The target is a DUF2249 domain-containing protein from Oxalobacteraceae.

Target sequence: MRTSTPADDPLQWPATLLDVGGLEAPEPMVRILEALDTLPERGSLRVLIDREPHPLYRVLERYEFRHRTCPTGDGRYELLIWQVPLSSAA

Starting nanobody, numbered sequentially along the chain: QVQLQESGGGLVQPGGSLRLSCAASGRLSSNSTSSWFRQAPGKEREFVAVALAPRGVTFYADSVQGRFTVSRDDAKNTVYLQMNSLKPEDTAVYYCAIRERGRGGKPSTYWGQGTQVTVSA

The predicted pose of the binder on its target:
């Protein structure tokens, strides 16, 4: 069975919003990492950022975070970040 | 209000090591985040490493993972970057940044003036 409840779907978890638009690179990265360190259990981080943060992605992967990046239509990006729950790991 | 002074840069051969220091003029809060950035000639400033507060969790840029270690000595009000297995591409001016989160949630970021690291054969 592959059905999950809203509480078990990371895309449905409450999101903390972080707007790092207008910040000079590379400060957005530190702000994002700070927010991830305080992310609550079953919470996610939604980031508004001026450029797609390619250097961040490999750091996220190394530290077992998942992400989804979407353009916002005005030349910026929206990034959703979450961590895989321990109960789902093998 | 807090002044940061980096030191420990210099010229080193590939494979060598350096330890950068960032001395703060005032007491560093246990809730402050300590970061290192670098800027190579002709490139944008990039993230190197961060020690997050209060847990002390560290994150590193992919290009330095496993070679660099950020640490902090609260008694000396000093942040360190231990750089091992240095490569020519590590050549840059290295900047220390300390970000304090106040009790009202209004953070302040302090920057150092930078120290040059040159790695050449």
């Amino acid at each position: 069975m592959r059905t999950s409840t809203p509480a078990d779907d990371p895309l449905q978890w409450p999101a903390t919003l972080l707007d790092v638009g207008g910040l000079e690179a590379p400060e957005p990265m530190v702000r994002i990492l700070e927010a991830l360190d305080t992310l609550p259990e079953r919470g996610s981080l939604r980031v508004l950022i001026d450029r797609e943060p390619h250097p961040l992605y490999r750091v996220l992967e190394r530290y077992e975070f998942r992400h989804r990046t979407c353009p916002t239509g005005d030349g910026r990006y929206e990034l959703l970040i979450w961590q895989v729950p321990l109960s789902s790991a093998a | 209000q807090v002044q940061l002074q980096e030191s420990g840069g210099g010229l080193v051969q590939p494979g060598g090591s350096l330890r950068l220091s960032c001395a703060a003029s005032g007491r560093l809060s246990s809730n402050s985040t300590s970061s290192w950035f670098r800027q190579a000639p002709g490139k944008e400033r990039e993230f190197v490493a961060v020690a997050l507060a209060p847990r002390g969790v560290t994150f590193y840029a992919d290009s330095v993972q496993g070679r660099f270690t950020v640490s902090r000595d609260d008694a000396k009000n000093t942040v360190y970057l231990q750089m091992n297995s240095l490569k020519p591409e590590d050549t840059a001016v290295y900047y220390c940044a300390i970000r304090e989160r106040g009790r009202g949630g209004k953070p302040s970021t302090y920057w150092g003036q930078g120290t040059q690291v040159t790695v050449s054969a």

All structures and binding effects here come from computer prediction, and none has been measured.

The first mutant is R55L in the nanobody's CDR2, where arginine hydrogen-bonds to the backbone of target D37. Compared with the starting design, our initial reference, the modelled interaction gets weaker. No reliable pose emerges, perhaps because a leucine side chain cannot donate that bond.

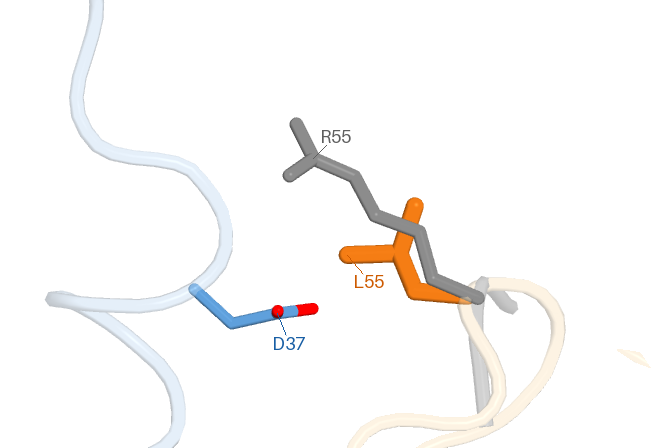
R55L overlaid on the earlier pose near target D37, with the old side chain in gray, the new one in orange and target residues in blue. Each close-up shows one of several predicted models, with close polar atoms joined by dashes; the text follows the consensus of the predictions, so the two can differ.

Next, T33K in CDR1 is paired with F59V in CDR2. T33 hydrogen-bonds to and rests against target E34, while F59 lies on target L33, Y63 and F65. The result is a predicted loss, with no dependable placement. Lysine may be too long for the threonine's spot, or valine too small to cover the hydrophobic patch, but the pair cannot tell us which.

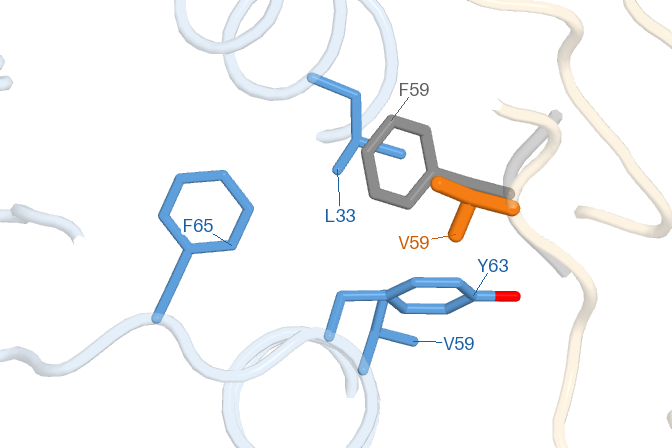
F59V with target L33, V59, Y63 and F65.

T33Y comes with V57H, which replaces a CDR2 valine that leans on target D37. This mutant is less likely to bind, by the model, and its position on the target is uncertain. Both swaps put rings in place of compact side chains, so crowding is plausible at either site.

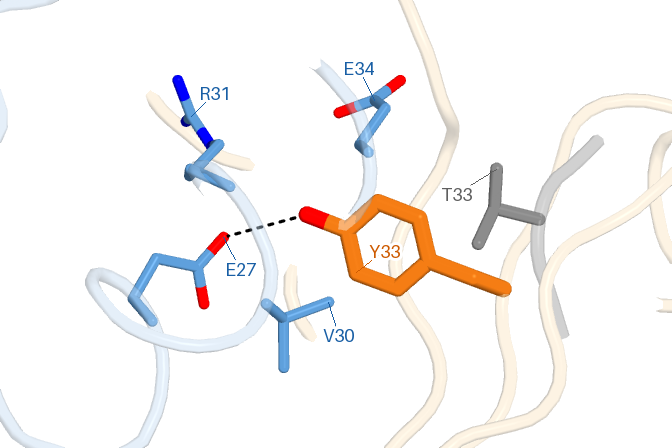
T33Y with target E27, V30, R31 and E34.

S35K changes a CDR1 serine that only grazes target V30. The modelled interaction weakens. The lysine hardly reaches target E34, and the nanobody moves: its framework loses contact with target V30 and P26, along with the salt bridge from its E44 to target R51. The long side chain may not fit the original arrangement.

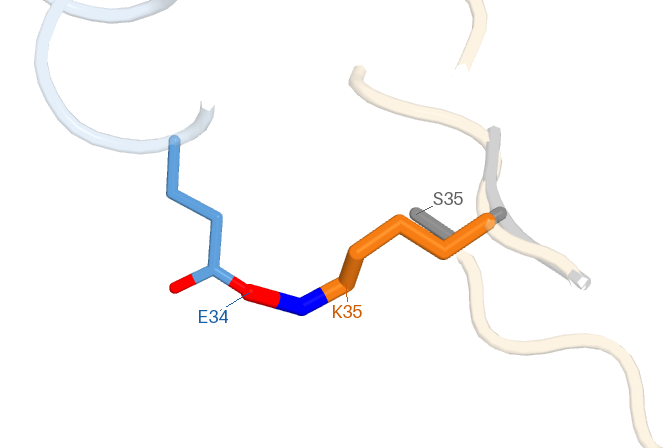
S35K near target E34, with the old binder overlaid on the new pose.

S35N tries a smaller replacement for that same serine beside target V30. Predicted binding is about level, so the reference stands. Asparagine does settle against V30, but the extra contact brings no clear benefit.

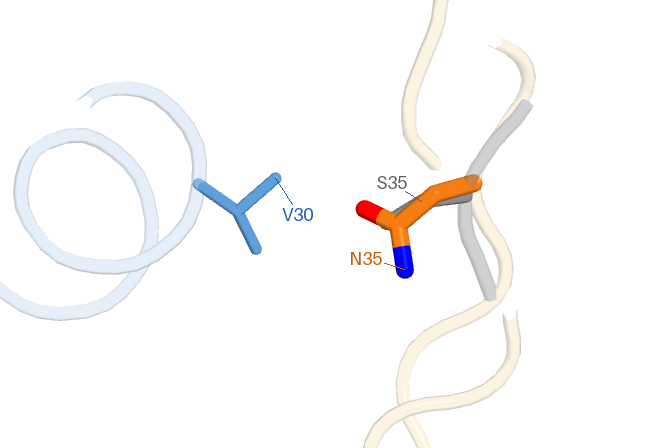
S35N beside target V30.

In CDR2, L52T replaces a leucine lying against target E34 and D37. This is a predicted gain, and the mutant becomes the reference. Threonine keeps both contacts, adds target L33 and hydrogen-bonds to D37. The pose shifts, giving up some framework contacts while the backbones of nanobody R55 and G56 also bond to D37. A small hydroxyl side chain probably suits this carboxylate better than leucine and lets the loop close around it.

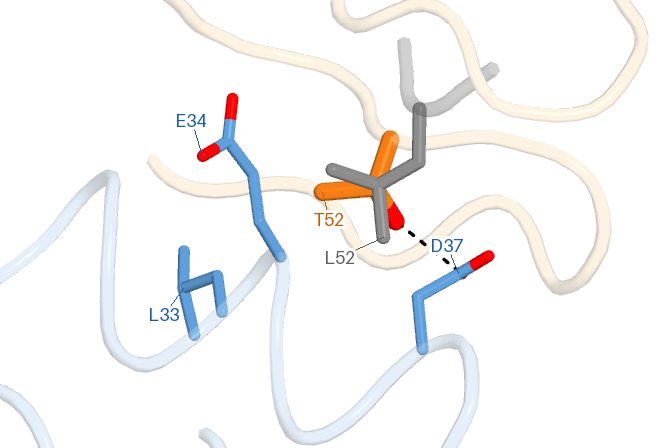
L52T with target L33, E34 and D37.

T33I, F59L and R99S go in together. In the reference, T33 bonds to target E34, F59 covers target M29, L33 and P55, and R99 in CDR3 forms salt bridges with target E27 and E34. The predicted loss is large, and the model finds no convincing pose. A hydroxyl, an aromatic ring and a positive charge vanish at once, so this mutant alone cannot assign blame.

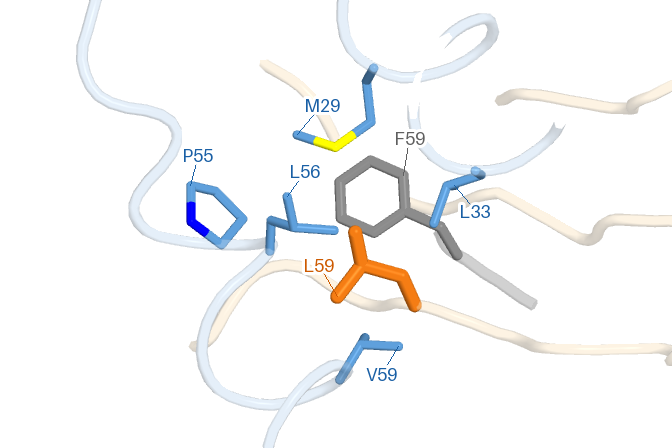
F59L with target M29, L33, P55, L56 and V59.

R55P removes an arginine that now lies against target D37, bonds to it through the backbone and hydrogen-bonds to target Q83. By the model, binding becomes less likely. The nanobody moves, proline's backbone bonds to target Y63 instead, and nanobody T33 loses its hold on target E34. Proline has no backbone NH and restricts the loop's shape, and like leucine it lacks arginine's polar tip.

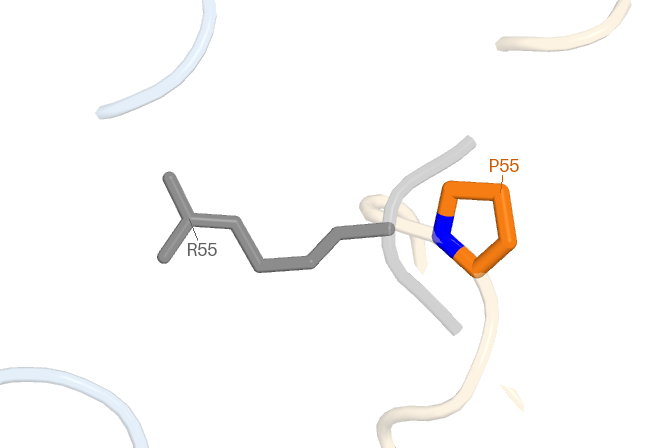
R55P, with the old binder overlaid on the new pose and no target residue near enough to draw.

A53S in CDR2 accompanies R101K in CDR3. The alanine just brushes target D37, whereas the arginine lies against target E34 and makes a salt bridge with it. The modelled interaction gets weaker. Serine remains marginal and lysine holds no lasting contact. The missing salt bridge is the likelier cause, although neither swap is tested separately.

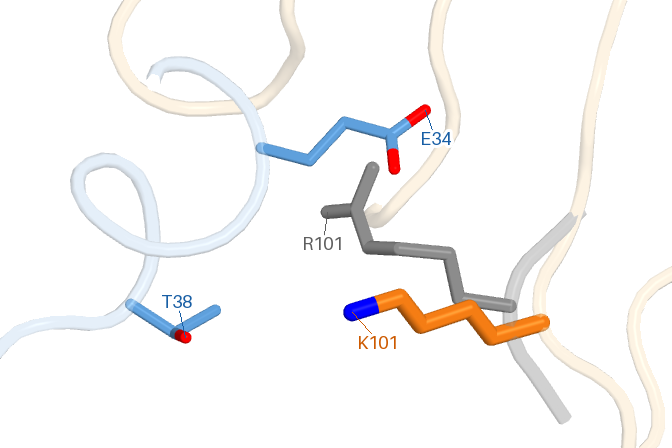
R101K with target E34 and T38.

T33I now appears alone, replacing the threonine that bonds to target E34. Predicted binding falls sharply, with no trustworthy pose. This swap could therefore account for the earlier triple mutant's result by itself. Isoleucine is branched like threonine, but it is larger and has no hydroxyl.

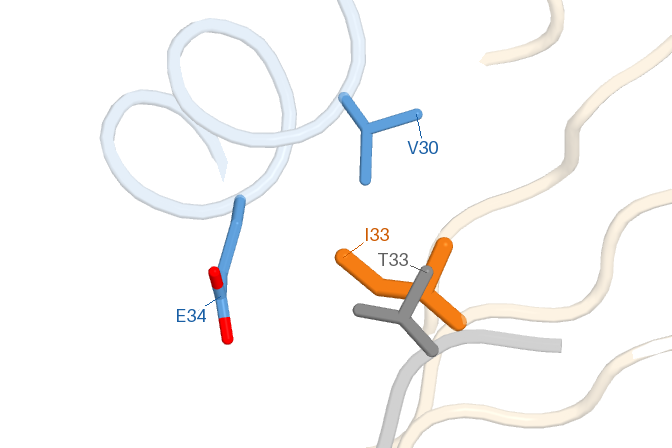
T33I with target V30 and E34.

T33V puts a side chain of nearly threonine's size and shape against target E34. Again the predicted loss is large and the placement unreliable. Since valine essentially trades the hydroxyl for a methyl, the hydrogen bond looks like the feature that matters.

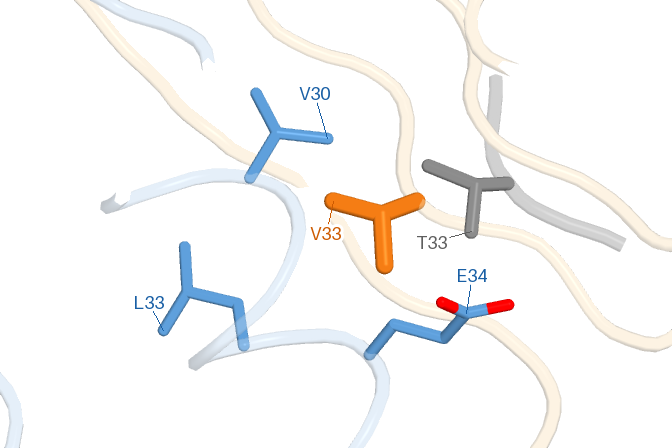
T33V with target V30, L33 and E34.

T109Y changes a CDR3 threonine with no persistent target contact. The modelled interaction gets stronger, and this mutant takes over as the reference. Tyrosine only skims target E27, while in CDR2, V57 gains contact with target D37 and T58 bonds to target Y63. The longer side chain may help seat the nanobody, though so light a touch does not fully explain the gain.

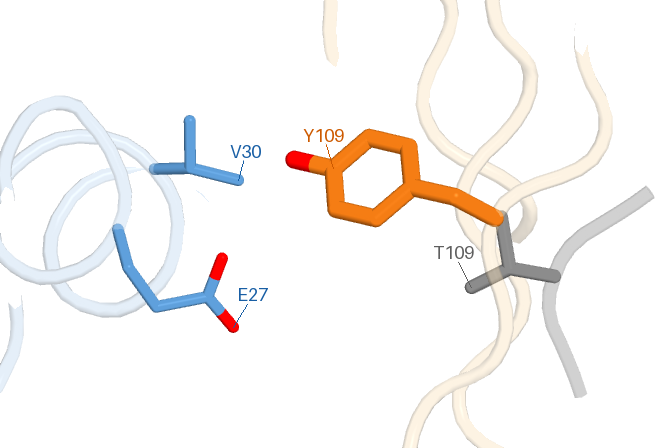
T109Y with target E27 and V30.

F59N replaces the ring that spans target M29, L33, P55 and V59. The prediction is essentially unchanged, and phenylalanine stays. Of those contacts, asparagine keeps only target V59, but nanobody G56 gains a backbone bond to target Y63 and R99 reaches target V30. These may compensate, and the ring appears dispensable in this pose.

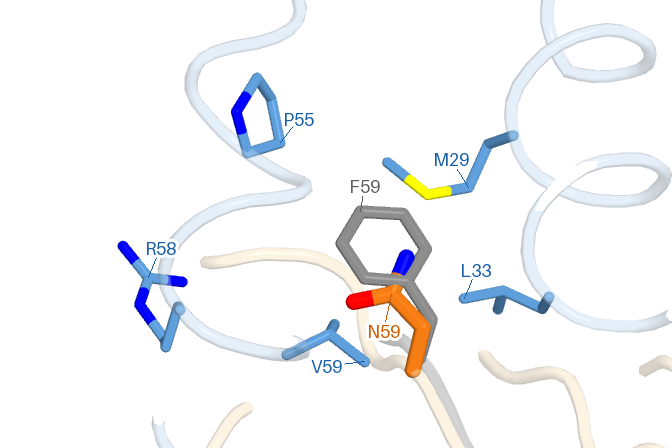
F59N with target M29, L33, P55, R58 and V59.

T33F and Y109F alter the threonine bonded to target E34 and the tyrosine skimming target E27. The mutant is far less likely to bind, by the model. In a shifted pose, F33 touches E34 without a hydrogen bond, F109 lies on target E27 and V30, and nanobody T52 loses target L33 and E34. The earlier results make position 33 the main suspect, but both swaps remove a hydroxyl.

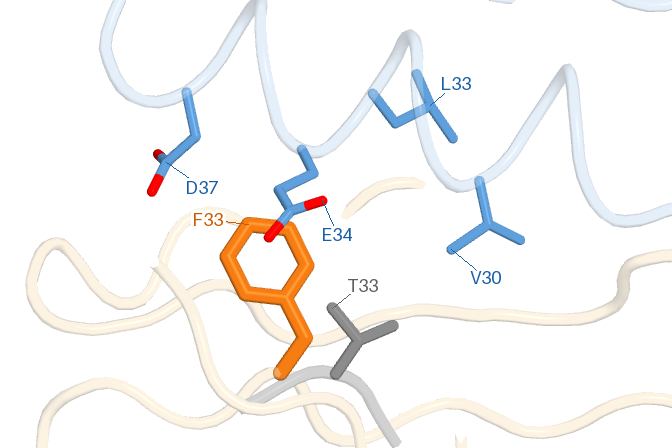
T33F with target V30, L33, E34 and D37.

R99E reverses the charge of a residue that bridges to target E27 and E34 while sitting near the positive target R31. A large predicted loss follows. Glutamate now faces both acidic residues, and their repulsion presumably outweighs any relief near R31.

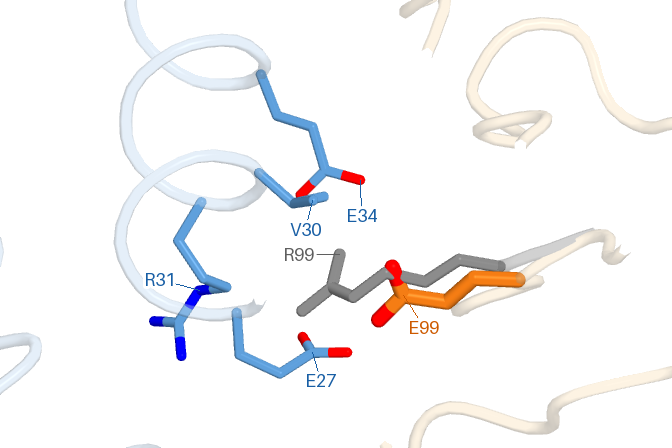
R99E with target E27, V30, R31 and E34.

V57K is combined with P107M in CDR3. The valine touches target L33, D37 and Y63, and the proline has no regular partner. The model predicts a gain, so both swaps enter the reference. Lysine lies along target D37 and bonds to its backbone, while methionine just reaches target E34. The pose also shifts, restoring framework contacts with target V30 and R51. Either swap, or the repositioning they produce together, could be responsible.

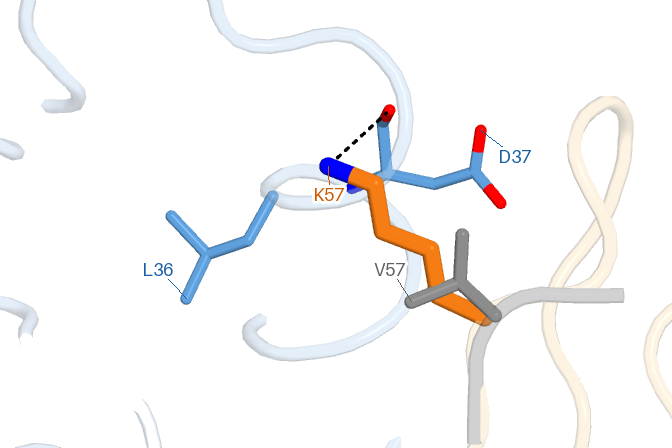
V57K near target L36 and D37, with the old binder overlaid on the new pose.

S30D in CDR1, K57I in CDR2 and G102D in CDR3 arrive together. Of the old residues, only the lysine has a steady contact, with target D37. The modelled interaction strengthens, making this the reference. Isoleucine nestles among target L33, L36, D37, Y63 and F65, and nanobody G56 and T58 bond to Y63 as the pose shifts and the restored framework contacts drop away. Neither aspartate engages the target consistently. Filling the largely hydrophobic patch is an appealing explanation, but K57I is not isolated.

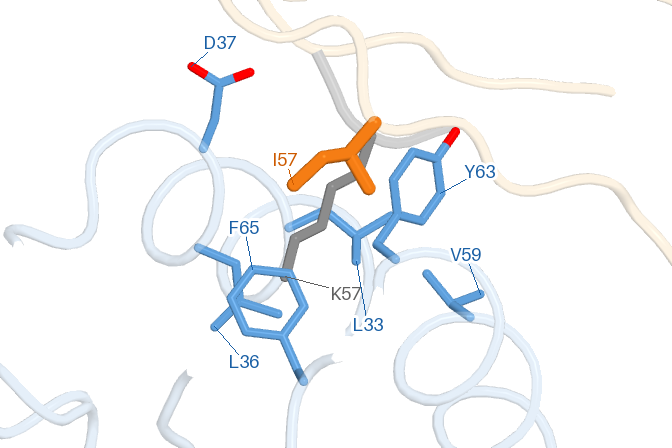
K57I with target L33, L36, D37, V59, Y63 and F65, with the old binder overlaid on the new pose.

That mutant is the best overall, with a confidently modelled interface and much stronger predicted binding than the start. It carries S30D, L52T, V57I, G102D, P107M and T109Y.

Final sequence: QVQLQESGGGLVQPGGSLRLSCAASGRLSDNSTSSWFRQAPGKEREFVAVATAPRGITFYADSVQGRFTVSRDDAKNTVYLQMNSLKPEDTAVYYCAIRERDRGGKMSYYWGQGTQVTVSA

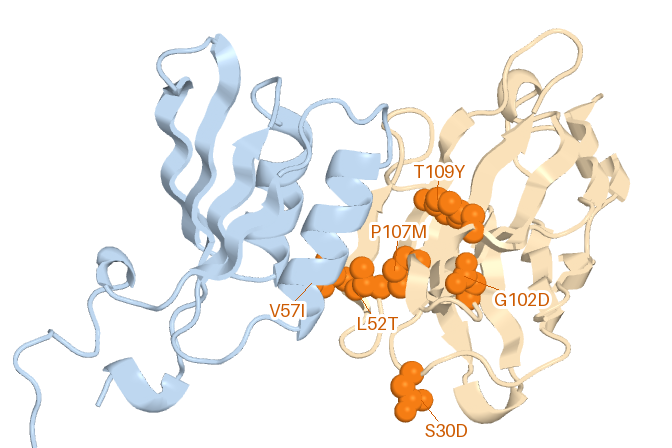
The final complex, with the target in pale blue, the binder in pale orange and side chains that differ from the start as orange spheres.

For this target, the predictions favor hydrogen-bond donors and positive charge facing the acidic E27, E34 and D37. On the nanobody, that means threonine at 33 and arginine at 99 for E34, and threonine at 52 plus the backbone around R55 and G56 for D37. Tyrosine suits position 109, where it ends up hydrogen-bonded to target E27. Beside these polar contacts, the best model places isoleucine at 57 against target L33, L36, Y63 and F65, while position 59 accepts either phenylalanine or asparagine. The predictions argue against losing the hydroxyl at 33, putting an acid at 99, using leucine or proline at 55, or placing lysine at 35.